Student: The target is endodeoxyribonuclease RusA from Leptospirillum ferriphilum.

Its sequence: MIRFFVAGTPIPKGRPRMTRTGHAYTPQKTRTYESKLAFFGSREMTGKPPLECPLQVDLMVVLPIPESWSRKKKAEALACKILPTGRKDLDNFVKILDGLNGIVWKDDGQICALSARKVYGEIPGLHIVIEEYLS

The starting minibinder: MFEIIYEEDEYGLVTLELKSKNSDYTLYAFNYEGEYYILIEKNGKYKKITKEEFSDVLDEVEEIIKKYLQ

Here is the predicted structure of the unmutated complex.
Amino acid sequence: MIRFFVAGTPIPKGRPRMTRTGHAYTPQKTRTYESKLAFFGSREMTGKPPLECPLQVDLMVVLPIPESWSRKKKAEALACKILPTGRKDLDNFVKILDGLNGIVWKDDGQICALSARKVYGEIPGLHIVIEEYLS
Amino acid sequence: MFEIIYEEDEYGLVTLELKSKNSDYTLYAFNYEGEYYILIEKNGKYKKITKEEFSDVLDEVEEIIKKYLQ
Repeated sequence: MIRFFVAGTPIPKGRPRMTRTGHAYTPQKTRTYESKLAFFGSREMTGKPPLECPLQVDLMVVLPIPESWSRKKKAEALACKILPTGRKDLDNFVKILDGLNGIVWKDDGQICALSARKVYGEIPGLHIVIEEYLS
Repeated sequence: MFEIIYEEDEYGLVTLELKSKNSDYTLYAFNYEGEYYILIEKNGKYKKITKEEFSDVLDEVEEIIKKYLQ
């Protein structure tokens, strides 16, 4: 079992943005966050080669609680009574796992089971658990 | 021969992105808790660089890291 956390507000894998600057490019924030995932994944492997077996992956996306919310609403968010339903789609966060190709696993085609969820939390980040998928 | 992008996050991770101007790769130098690692990215795939593959570039990258992380 491989388990690690990437601190910092998760940024979903972006699409090339032409309308912001008039030029097609990958947004810097998206590339930097994916590279953080690669770094922490590489560090967790401790020199071991990428896994080659079938995998089960569990992803928990922790988003920051808006500062403008009341104390009561913040407490409800921490208790998971309010969940993040905004524009940051969960499937775009899953795409960030591409940063682990060649680091934790050889290819994301090895992922035979995937569970993902979004929540609010005080320490934003990605919690990632990777296990061999045993039948 | 690199475009240099520096970032420090609020959790103590420093990232130096060195995008090659003449080739299709990017080097990422990370400094975290007194350790640093260098990864190469090509076509969306990351790996650790080898001394044989990038020996002459590693010295330049280390000097750049010292300038930005000092």

Tutor: All structures and outcomes here come from computation, not from experiment.

Student: The binder's L13 rests against the target's K36, F39 and F40, and its L39 against the target's A38. Does L13M with L39V weaken or strengthen the association?

Tutor: It is predicted to weaken it, and the mutant has no reliable placement on the target. Either change could be responsible.

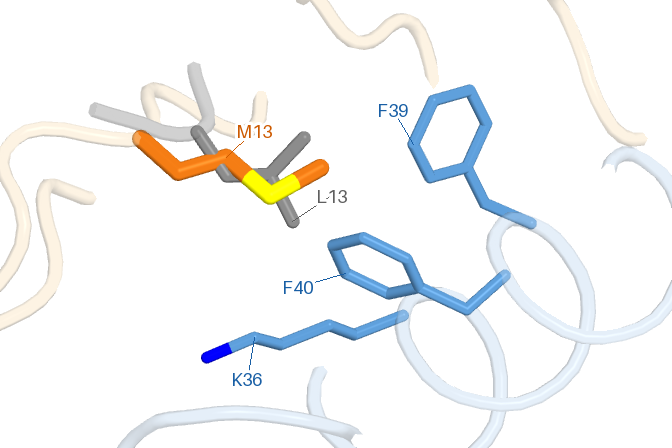
L13M beside target K36, F39 and F40, with the old side chain gray, the new one orange and target residues blue. Each close-up shows one of several predicted models, with close polar atoms joined by dashes; some don't hold up in repeat predictions, and the text doesn't count them.

Student: Binder Y32 lies against target F39, F40 and R43. Is it true that Y32I, again with L39V, would leave binding unaffected?

Tutor: No, predicted binding drops, and the binder's position is uncertain. The shared L39V is a suspect, but neither mutant isolates it.

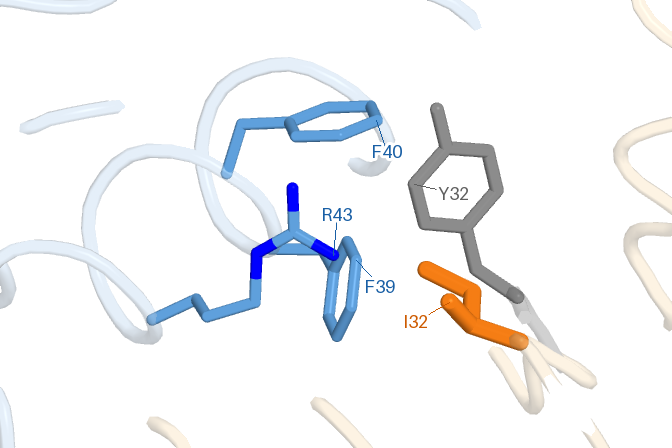
Y32I with target F39, F40 and R43.

Student: Binder Y28 touches target S35. Could you help me understand how Y28S affects recognition?

Tutor: Recognition is expected to suffer. No clear bound arrangement emerges, but serine is probably too small to fill the ring's space.

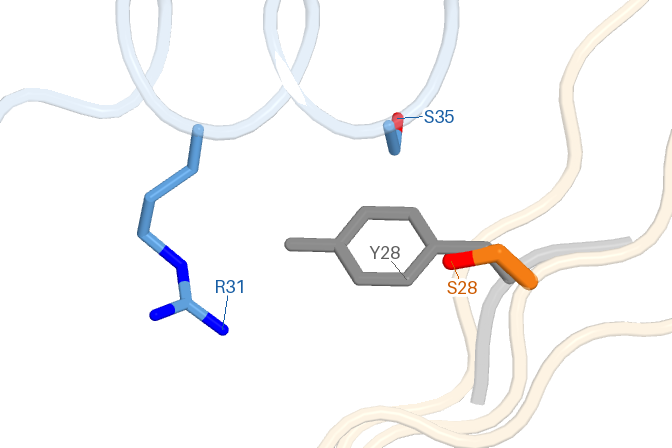
Y28S with target R31 and S35.

Student: Y32R replaces the ring beside target F39, F40 and R43, while E35F alters a binder residue with no lasting target contact. Together, do they weaken or strengthen the association?

Tutor: They weaken it in the prediction, leaving the new contacts unclear. Arginine might be repelled by target R43, though E35F could also contribute.

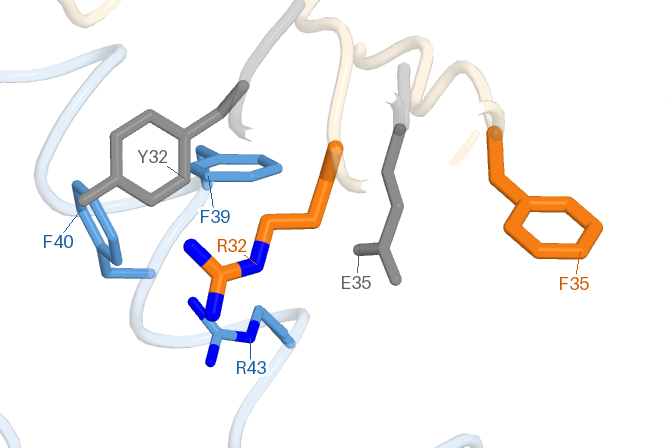
Y32R and E35F with target F39, F40 and R43.

Student: Would L13N, at the leucine against target K36, F39 and F40, leave binding unaffected?

Tutor: No, computed binding falls, with no dependable placement. A polar amide plausibly suits those phenylalanines less well than a hydrophobic leucine.

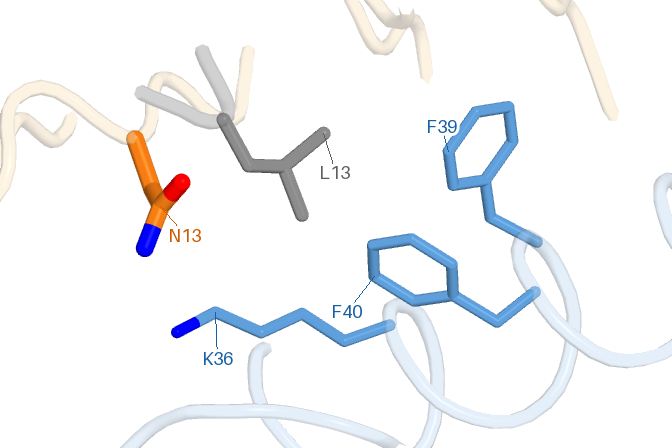
L13N laid onto the earlier design's pose, with target K36, F39 and F40.

Student: What does Y28W, at the tyrosine touching target S35, do to recognition?

Tutor: Predicted recognition improves. Tryptophan keeps that contact and reaches target R31. Binder E17 also gains a hydrogen bond to target Q28, and binder E41 a salt bridge with target R31. Given the serine result, a broad side chain seems to cover this stretch of target helix better. This mutant becomes the parent sequence, on which changes now build.

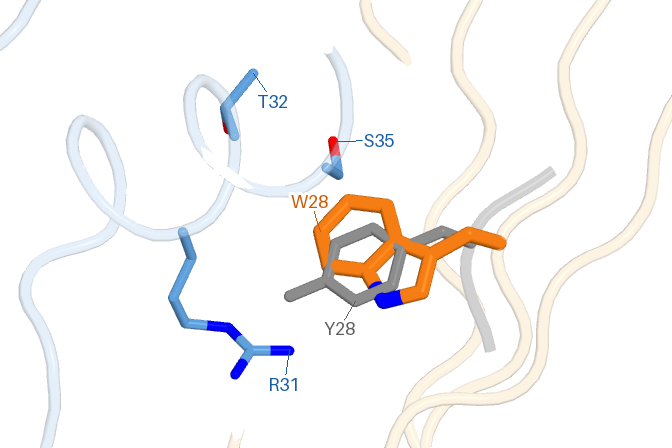
Y28W with target R31, T32 and S35.

Student: Binder Y46 nestles among target E34, S35, A38, G99 and I103. Does Y46L weaken or strengthen the association?

Tutor: It greatly weakens the modelled association, and the binder cannot be placed with confidence. Leucine probably lacks the reach and flat face needed here.

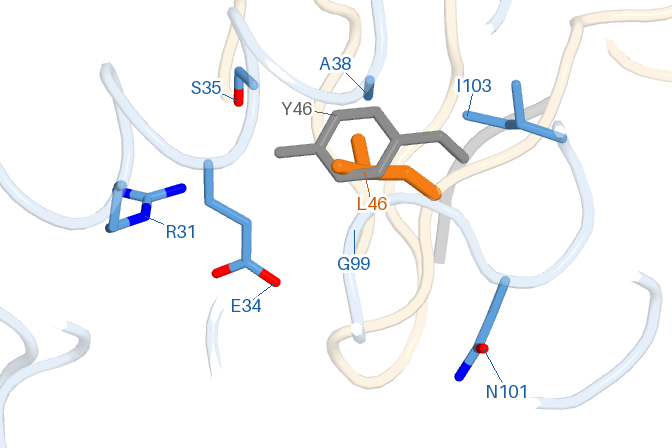
Y46L with target E34, S35, A38, G99 and I103.

Student: Binder F30 sits against target S35 and F39. Is it true that F30L would leave binding unaffected?

Tutor: No, predicted binding drops sharply, and the bound arrangement is uncertain. Leucine is also hydrophobic, so the ring's size and shape likely matter.

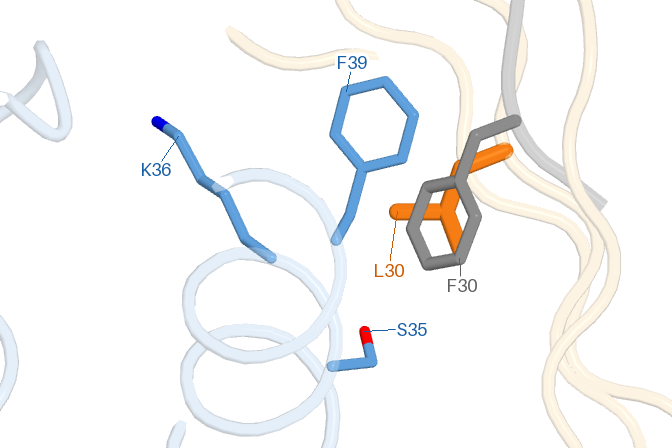
F30L with target S35, K36 and F39.

Student: Y11, in a binder loop, touches target A7 and G8. I wonder how Y11H affects recognition.

Tutor: Modelled recognition suffers. Histidine still meets A7 but loses G8, perhaps because its smaller, more polar ring covers less of that surface.

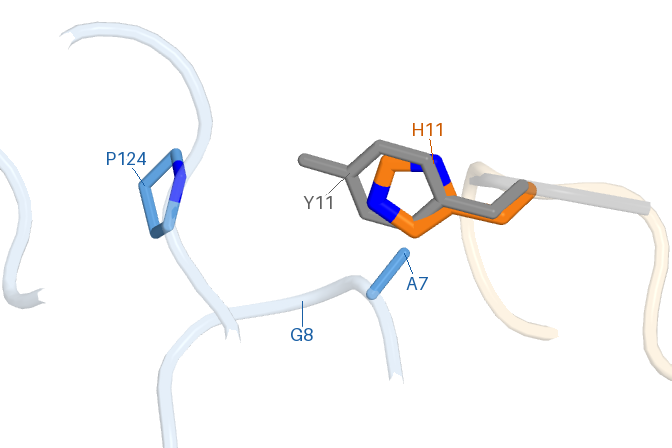
Y11H with target A7, G8 and P124.

Student: Does Y32F, at the ring against target F39, F40 and R43, weaken or strengthen the association?

Tutor: It is predicted to do neither. Phenylalanine keeps those contacts, suggesting that the hydroxyl is dispensable. The parent sequence retains Y32.

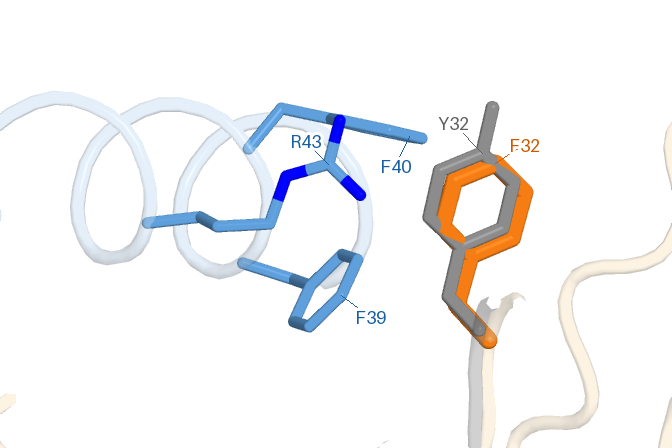
Y32F with target F39, F40 and R43.

Student: Binder W28 covers target R31 and S35, and binder Y46 meets target E34, S35, A38, G99 and I103. Would W28K with Y46H leave binding unaffected?

Tutor: No, expected binding falls steeply, with no trustworthy placement. Lysine may be repelled by target R31, and histidine may fill the tyrosine's niche poorly, but their effects cannot be separated.

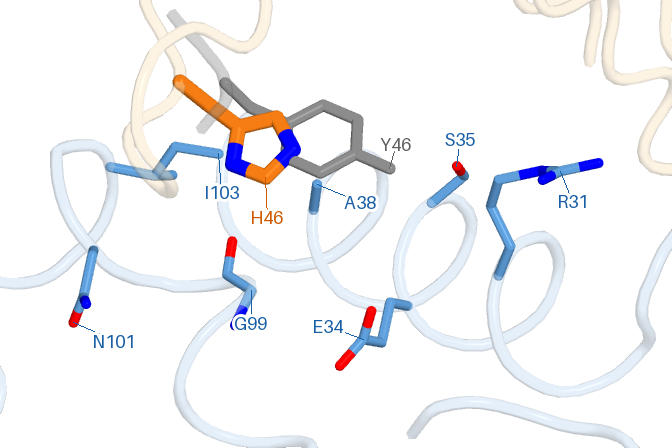
Y46H with target E34, S35, A38, G99 and I103.

Student: Binder I5 only grazes target Q28. How does I5V affect recognition?

Tutor: Predicted recognition looks essentially the same. Valine settles against Q28, while binder D9 loses its packing against target K36. The extra methyl group of isoleucine seems unimportant, and the parent sequence keeps I5.

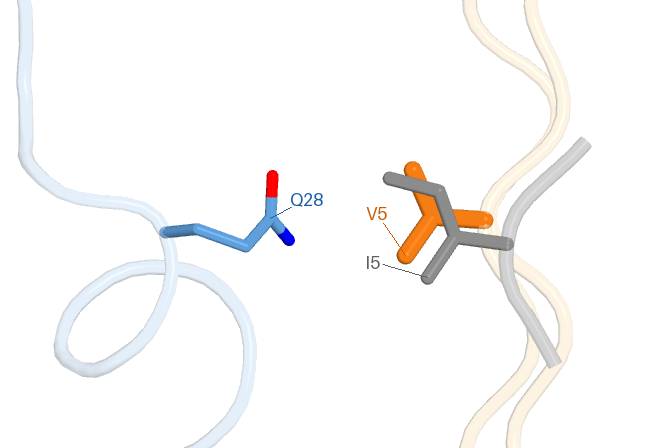
I5V with target Q28.

Student: Binder K45 has no consistent contact with the target. Does K45R weaken or strengthen the association?

Tutor: It strengthens the computed association. Arginine lies against target N101 and hydrogen-bonds to the backbone of target K106, although binder D9 loses its packing against target K36. The charge is unchanged, so arginine's reach and hydrogen-bonding head likely explain the gain. K45R joins the parent sequence.

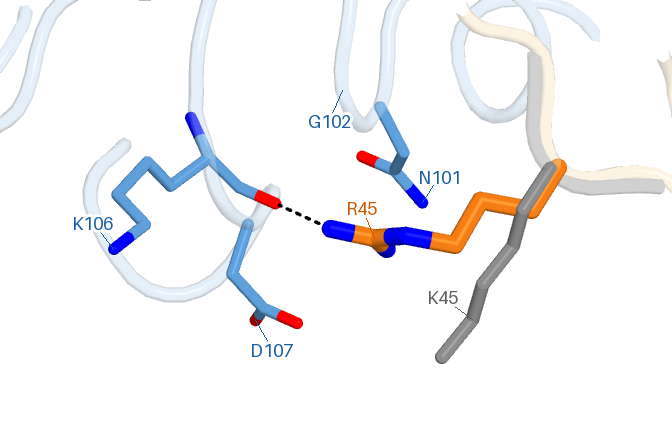
K45R with target N101, G102, K106 and D107.

Student: Binder Y6 makes no lasting target contact. Binder Y46 sits among target E34, S35, A38, G99 and I103, hydrogen-bonding to the S35 backbone. Is it true that Y6H with Y46F would leave binding unaffected?

Tutor: No, predicted binding rises, and both enter the parent sequence. F46 keeps the packing without the hydrogen bond. H6 hydrogen-bonds to target Q28 and rests against it and target T32. Binder E8 now touches T32 and replaces binder D9 in a salt bridge with target K36. Target R31 loses a hydrogen bond from binder T26, but also the nearby like charge of binder K19. The binder's first strand may sit better, though neither change can take sole credit.

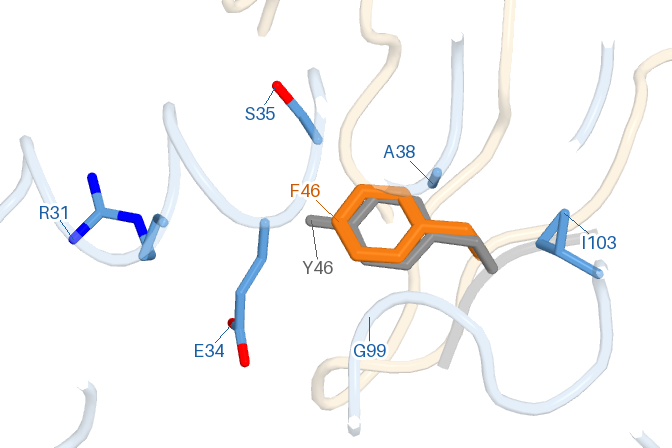
Y46F with target R31, E34, S35, A38, G99 and I103.

Student: Binder I40 has no stable target contact. Could you explain the effect of I40F on recognition?

Tutor: Modelled recognition looks about the same. Phenylalanine does not engage the target either, which probably explains it. The parent sequence keeps I40.

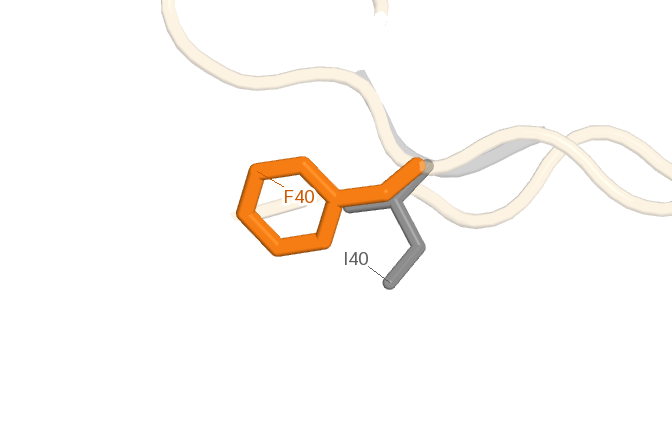
I40F, with no target residue close enough to draw.

Student: Binder K48 just brushes target S42, and K67, in the binder's helix, has no regular target contact. Does K48V with K67E weaken or strengthen the association?

Tutor: It is predicted to weaken it greatly, so neither is kept. Valine only skims target S42 and I103, and E67 stays out of contact. Binder H6 loses its hold on target Q28 and T32, while binder D9 and E41 gain salt bridges with target K36 and R31, respectively. Contacts at the changed positions don't explain so large a drop.

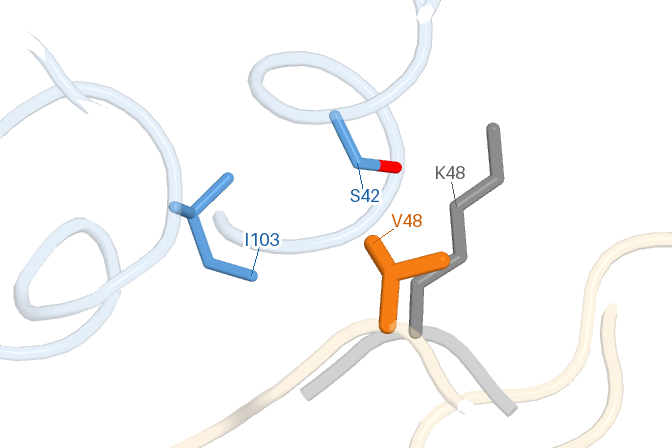
K48V with target S42 and I103.

Student: Which design comes out best overall?

Tutor: The one carrying Y6H, Y28W, K45R and Y46F, with a confidently modelled interface and far better predicted binding than the start.

Its sequence: MFEIIHEEDEYGLVTLELKSKNSDYTLWAFNYEGEYYILIEKNGRFKKITKEEFSDVLDEVEEIIKKYLQ

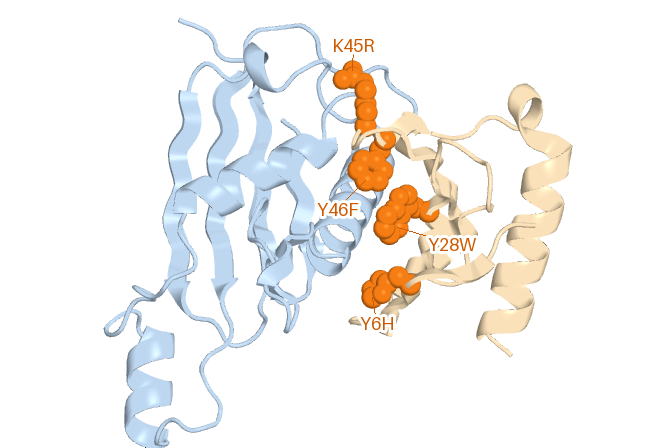
The final complex, with the target pale blue, the binder pale orange and side chains that differ from the start as orange spheres.

Student: So what does this target want from a binder?

Tutor: The predictions favor a sheet of aromatic and hydrophobic side chains laid along the target's helical surface from Q28 to R43. On the binder, that means tryptophan at 28, phenylalanine at 30, phenylalanine or tyrosine at 32 and 46, and leucine at 13, with tyrosine at 11 in a nearby loop.

Around these, they favor arginine at 45, reaching the target's backbone, and possibly histidine at 6, whose benefit appears only alongside Y46F. Binder E8, E17 and E33 pair with target K36, R31 and R43, though their importance is untested.

The predictions argue most strongly against leucine at binder position 30 or 46, and also against serine at 28, asparagine at 13 and histidine at 11. They strongly disfavor W28K with Y46H and K48V with K67E, but those warnings apply to the pairs.